Tuning a nanobody against stage VI sporulation protein F

The target is stage VI sporulation protein F from Paenibacillaceae, or possibly one domain of it: MRYVEYGISPELVQAVKERLKDPGLREQVKAMLQGVTKEHLQHPAAIRQLIASVSYVIDIAIDEQQTASITQFVLDQKIDPNNMFHLIKLWGMFR

The starting nanobody is: QVKLEESGGGLVQAGRSLRLSCAASEHLFNVLLLGWFRQAPGKERESVAVIRYDTNRTSYADSVKGRFTISRDNAKKTLYLQMNSLKPEDTAVYYCAAFKVNPDLETSWGQGTQVTVSS

Folding the sequences together gives this model.
Amino acid sequence: MRYVEYGISPELVQAVKERLKDPGLREQVKAMLQGVTKEHLQHPAAIRQLIASVSYVIDIAIDEQQTASITQFVLDQKIDPNNMFHLIKLWGMFR
Amino acid sequence: QVKLEESGGGLVQAGRSLRLSCAASEHLFNVLLLGWFRQAPGKERESVAVIRYDTNRTSYADSVKGRFTISRDNAKKTLYLQMNSLKPEDTAVYYCAAFKVNPDLETSWGQGTQVTVSS
């Protein structure tokens, strides 16, 4: 719901969720994100690089408009990957 | 679907301790997060303590930090909440929950256990 307000496509979200049903792709994305820090998620360039890397692994094209929308969404959430309450909040947004 | 069952709730005086248990009906495949939540009358359900399944990294609500401890025993498929120095403000129904990534972003909840803290 809130991600739609940023212009993030619900169709893109569903496509990503579908690809991540594959355990192999899910583990690859998890491994890629393992080193991501709170500081990475406060830098637009770092966020854009993460989007591109995930896009490559799951083989879903993410255009510039969607990349910008996702980047702003991530910046605004002030995500700390080591704060499990932040992860639960994100979980609820994308369920 | 994982079935979760809480136990260990009850009536207790302020300053005392309780230990809640949450038994899982089966092995916790594809679980990312396990946690304890609570809901007081007239309030929304809130997160109390959460543990990441693969790393055991924990997060606690500010209101319980230093007093509550989440832990788990993989062999017994059980999640615990040790609640020390209980306050009347901790009075609530406590729920355990499992956050699974398979088949989708699925959340399983227990039925809840009442904790009542009297002054």

The site centers on a hydrophobic, helical stretch of the target: M84, F85, I88 and W91. The binder covers it with its three variable loops, CDR1 to CDR3, and part of its framework. Around it lie the target's polar R26, K30, N82 and R95. Residues are numbered sequentially along each chain, not by an antibody scheme.

Nobody has measured binding here; every structure and outcome is a computed prediction. Each trial mutates the best design so far, called the reference, and only improvements carry forward.

1. Is the D54S+V101E+P103Y variant an improvement over the reference for binding the target? No, it's a predicted step backward. Serine removes the charge that pairs binder D54 with target K30, while V101, lying against target R26 and W91, turns acidic. The lost salt bridge may matter, but the variant has no reliable pose and the mutations can't be judged separately.

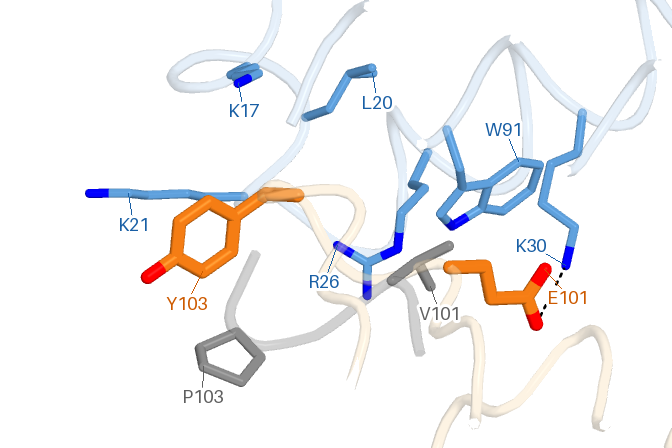
V101E and P103Y near target K21, R26, K30 and W91, with old side chains gray, new ones orange and target residues blue. In every panel, a dashed line is a polar contact in that particular model; the text counts only contacts that most of the models share.

2. Which direction does binding move with T58G+S59A+D104E? Sharply downward, in the prediction. Binder S59 hydrogen-bonds to the backbone of target M84, whereas T58 and D104 contribute little contact. The variant can't be placed with confidence, but losing the serine hydroxyl and loosening CDR2 with glycine are plausible costs.

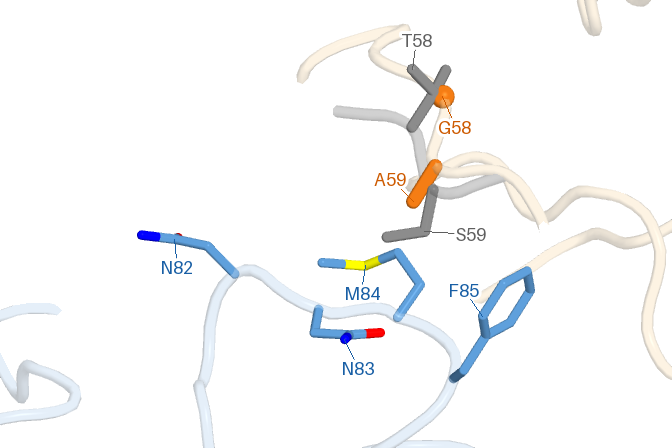
S59A and T58G, overlaid on the reference pose beside target N82, M84 and F85.

3. Is binding to the target preserved in the N30T+L32V+L33N variant? No, predicted binding is greatly reduced. In CDR1, L32 rests on target W91 and L33 on target I88. Shortening one leucine and making the other polar probably weakens this hydrophobic cover, though the new arrangement is uncertain.

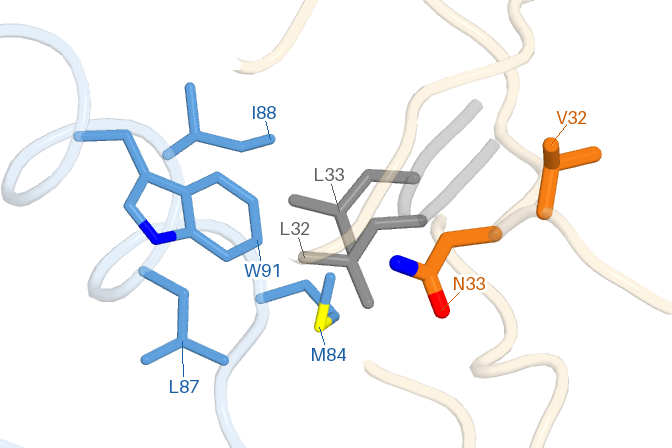
L33N and L32V with target M84, L87, I88 and W91.

4. Would you expect N30I+F99L+L105V to help this binder engage the target? No, it's predicted to hinder engagement badly. In CDR3, F99 lies against target I88 and W91, and L105 against target W91 and F94. Both replacements are hydrophobic but smaller, so size and shape may matter here. No dependable pose emerges to confirm that.

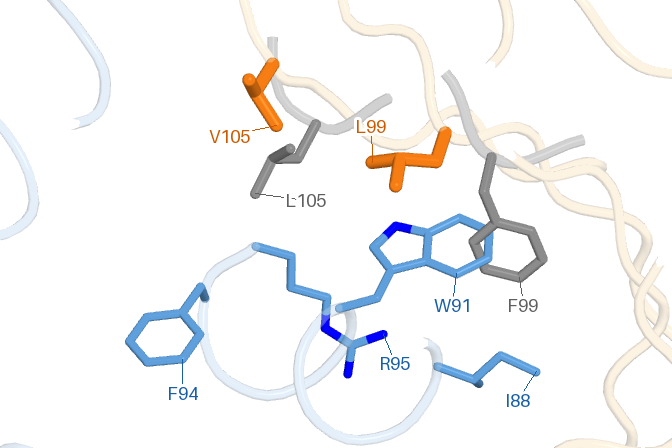
L105V and F99L with target I88, W91, F94 and R95.

5. Does D54E+N56D+E106S improve on the reference? No, computed binding takes a step back. Glutamate keeps the charge that binder D54 offers target K30 but adds length, and N56D puts another acid nearby. The salt bridge's geometry may suffer, although the variant's placement is too uncertain to tell.

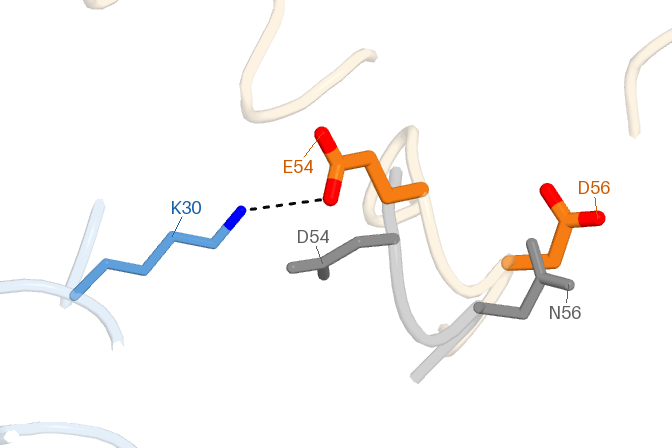
D54E and N56D with target K30.

6. Which way does binding move with V50T+F99K+T107A? Steeply downward, as modelled. Binder V50 nestles among target M84, F85 and I88, and binder T107 hydrogen-bonds to target W91 and R95. The mutations bring a hydroxyl and a charge to hydrophobic positions and strip the hydroxyl from 107. Any of these could explain why no convincing pose remains.

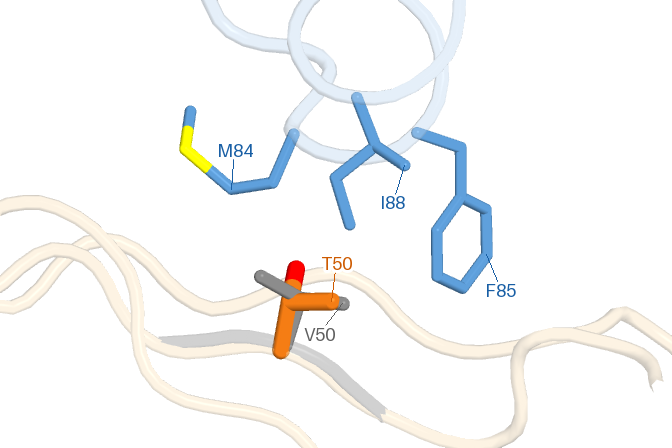
V50T, overlaid on the reference pose beside target M84, F85 and I88.

7. Is binding preserved with L33I+S59D+T107F? No, it's expected to be much weaker, with no clear pose. Aspartate at binder 59 brings a charge beside target M84 and F85, and phenylalanine at 107 can't reproduce threonine's side-chain hydrogen bonding. Both positions may prefer a small, neutral, polar residue.

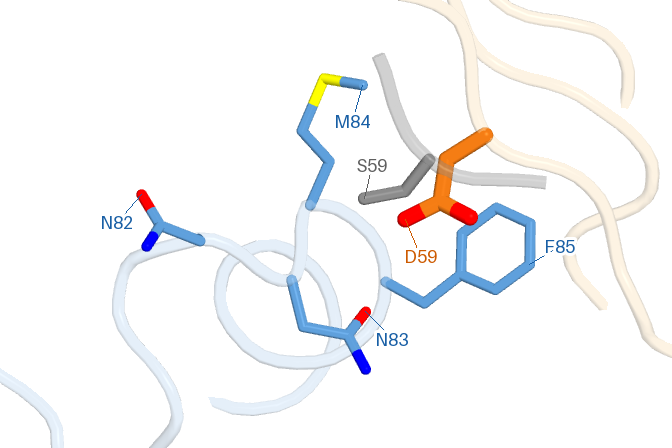
S59D with target N82, N83, M84 and F85.

8. Should L33E+N102Y+D104Y help the binder engage? No, it should hinder engagement severely, according to the prediction. The tyrosines replace residues that make little contact, while glutamate replaces the leucine against target I88. Burying a charge there is a likely cost, though the new contacts can't be established.

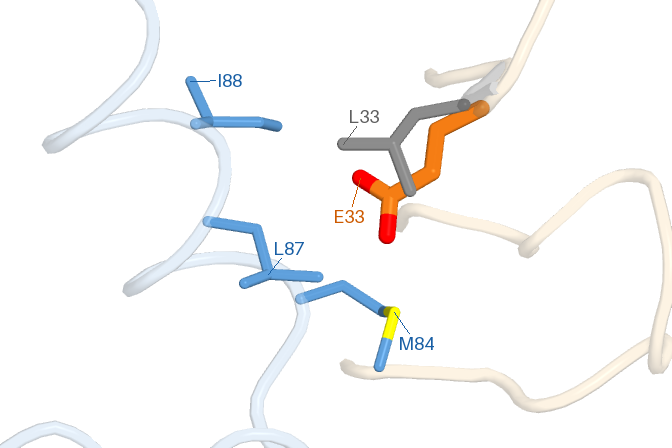
L33E, overlaid on the reference pose beside target M84, L87 and I88.

9. Is N56G+K100R+P103Y an improvement over the reference? Yes, a predicted improvement. Binder P103 only grazes target K21, but tyrosine settles against it, as an aromatic ring can along lysine's hydrocarbon stem. Binder D104 also gains a salt bridge with target K17, while V101 loses contact with target R26. G56 and R100 make as little contact as their predecessors, so Y103 is the likeliest contributor, though it isn't tested alone. All three mutations join the reference.

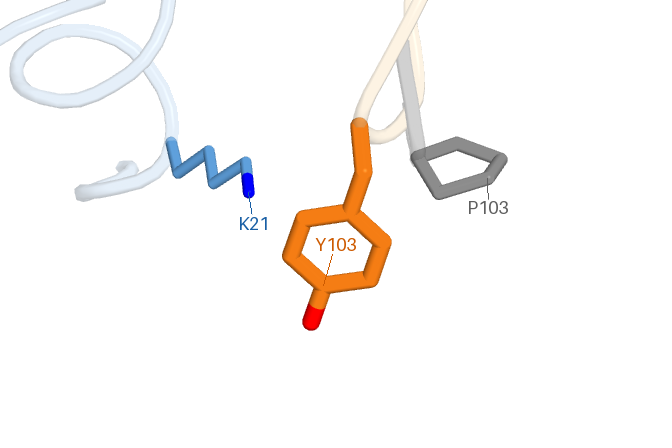
P103Y with target K21.

10. Where does binding go with L33R+F99Y+Y103F? Far downward, in the computed comparison. Binder L33 now lies against target L87 and I88, an unpromising home for arginine. The other mutations add a hydroxyl near target I88 and W91 and remove one near target K21. Without a trustworthy pose, their shares of the loss are unclear.

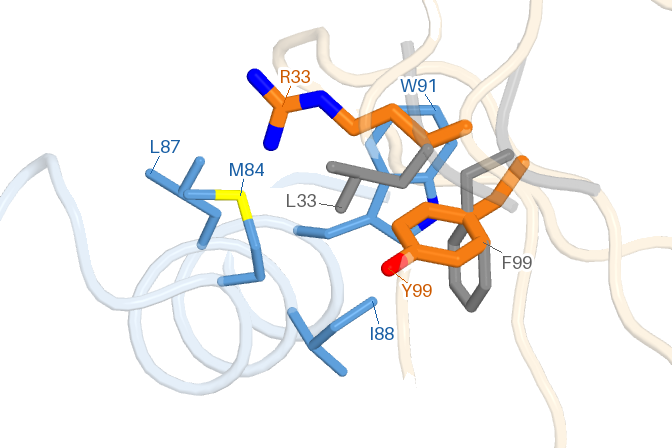
F99Y and L33R, overlaid on the reference pose beside target L87, I88 and W91.

11. Does binding hold up in the R57K+L105F+E106R variant? No, it's predicted to fall a long way, and the pose is unresolved. Binder R57 hydrogen-bonds to target N82, which lysine may not match despite having the same charge. Phenylalanine could also crowd the spot where L105 meets target W91, F94 and R95, and E106R reverses a neighboring charge.

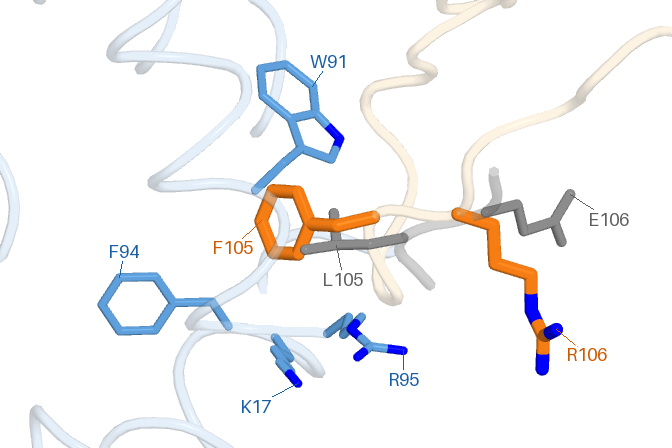
L105F and E106R with target K17, W91, F94 and R95.

12. Would you expect F29S+V101E+N102T to help engagement? Yes, the prediction says it should help. E101 keeps valine's contact with target W91 and adds a salt bridge to target K30 and a backbone hydrogen bond to target R26, suggesting that an acid suits this basic edge. T102 brushes target R26, and position 29 stays off the interface. Elsewhere, binder D54 gives up its bridge to K30, R100 gains a backbone hydrogen bond to target W91, and Y103 reaches target K17. All three mutations carry forward. V101E and P103Y also appear in the first trial, so a losing combination doesn't rule out its members.

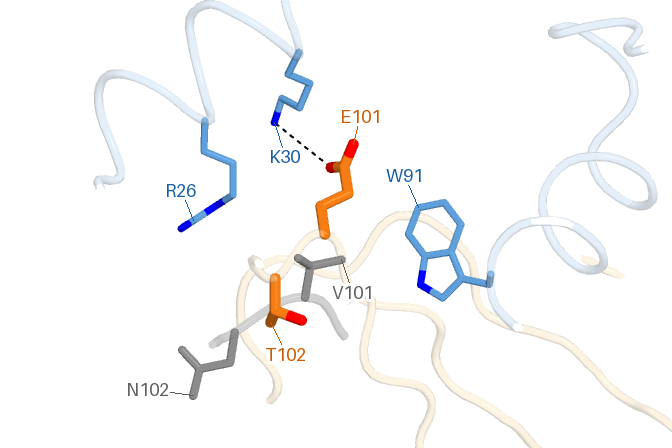
V101E and N102T with target R26, K30 and W91.

13. Is L32M+F99M+E106S an advance on this reference? No, it's a large predicted step backward. The methionines keep the old hydrophobic contacts, and M32 even adds target L87. But binder 106 loses its backbone hydrogen bond to target W91, L105 loses its own to target R95, and R57 comes off target M84. Keeping hydrophobic contact apparently isn't enough when the surrounding fit loosens.

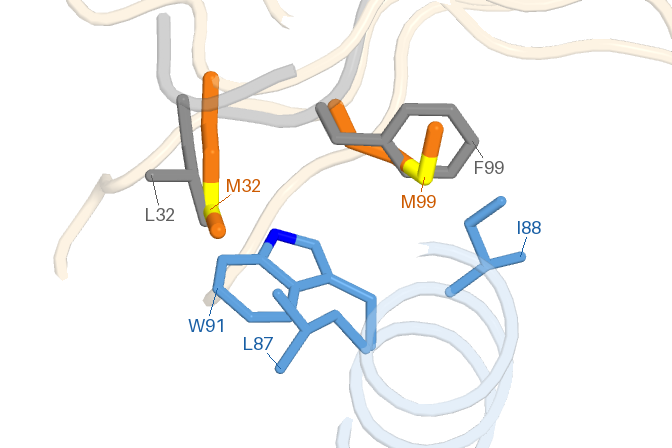
F99M and L32M with target L87, I88 and W91.

14. Which direction does binding take with L33I+V50E+S59T? Strongly downward in the model, with no credible pose. V50E puts an acid against target M84, F85 and I88, which offer no compensating charge. That is the obvious suspect, but the milder mutations also reshape side chains on the same patch.

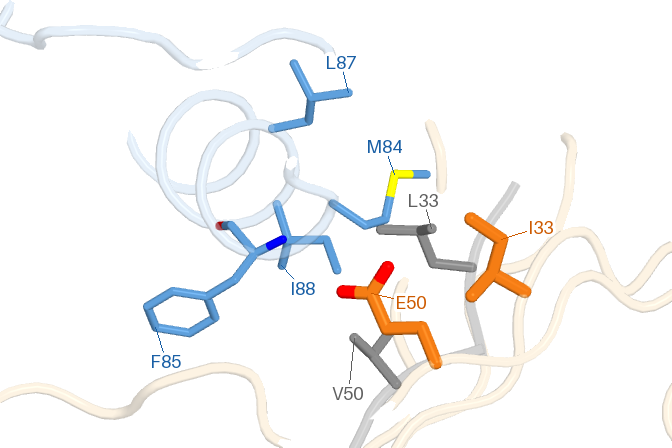
V50E and L33I with target M84, F85, L87 and I88.

15. Is binding preserved in the F99S+Y103H+E106Q variant? No, modelled binding drops heavily, and the binder shifts position. Binder 99 trades target I88 and W91 for F85 and a hydrogen bond to K89. Residue 103 leaves target K17, L20 and K21 and only skims M1, R2 and M93, while Q106 loses hold of target W91. The original aromatic rings may help keep CDR3 in place.

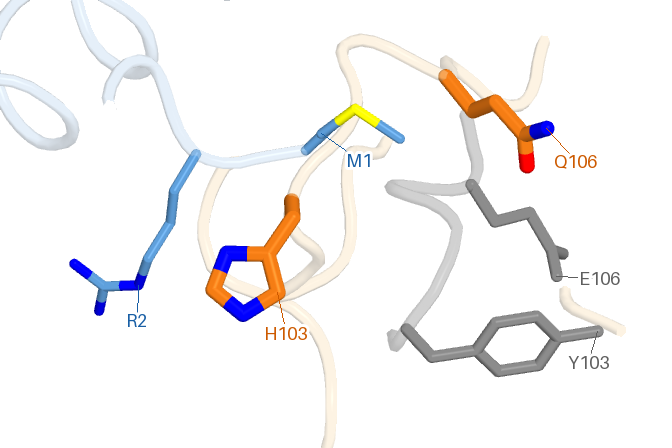
Y103H and E106Q with target M1 and R2, the old binder overlaid on the new pose.

16. Should I51G+E101D+Y103L help the binder engage? No, engagement is predicted to suffer greatly. Aspartate may be too short to bridge to target K30 as E101 does, and leucine lacks the ring that Y103 spreads over target K17, L20 and K21. Glycine at 51 could also destabilize CDR2. With no secure pose, these remain inferences.

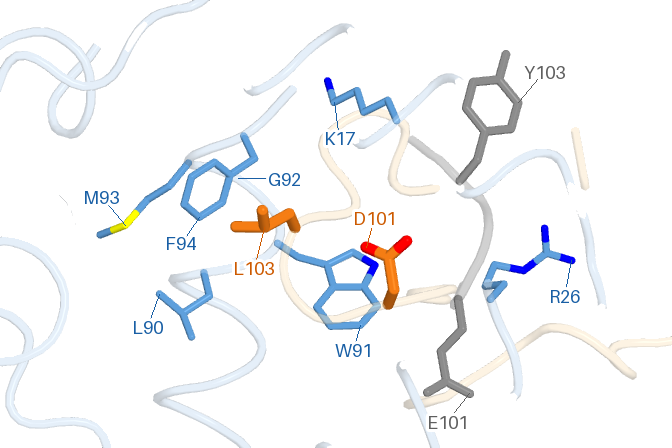
Y103L and E101D, overlaid on the reference pose near target K17, R26 and W91.

The best design comes from trial 12 and carries F29S+N56G+K100R+V101E+N102T+P103Y. It is predicted to bind far better than the start, with moderate confidence in its interface: QVKLEESGGGLVQAGRSLRLSCAASEHLSNVLLLGWFRQAPGKERESVAVIRYDTGRTSYADSVKGRFTISRDNAKKTLYLQMNSLKPEDTAVYYCAAFRETYDLETSWGQGTQVTVSS

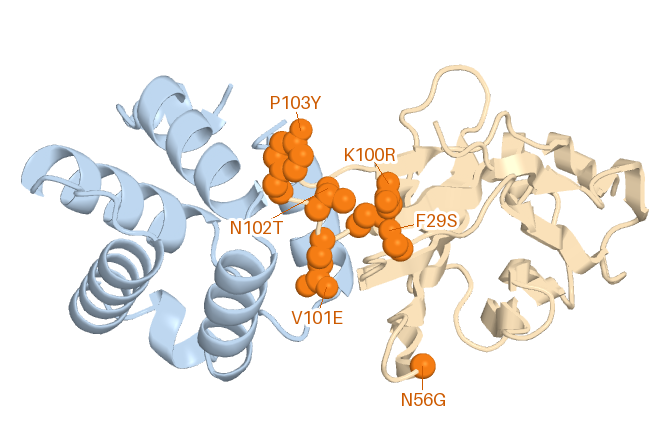
The final complex, with the target pale blue, the binder pale orange and side chains that differ from the start as orange spheres.

So what does this target want? The predictions favor a hydrophobic center: binder L32, L33, F37, V50, F99 and L105 covering target M84, F85, I88 and W91. Beside these, the binder's small S47 and S59 sit against target F85, and R57 hydrogen-bonds to the backbone of target N82.

At the basic rim, they favor a long acidic side chain at binder 101, reaching target K30, and a tyrosine at 103, lying across target K17, L20 and K21. They also favor a CDR3 shape that preserves backbone hydrogen bonds to target R26, W91 and R95.

Mutations always come in groups here, so no single substitution's effect is established. Still, every variant that puts a charged or polar residue at binder 33 or 50, or replaces L32, S59, F99 or L105, is predicted to be far worse, even when the swap looks conservative. The predictions favor leaving that center intact and adding complementary contacts at its edge.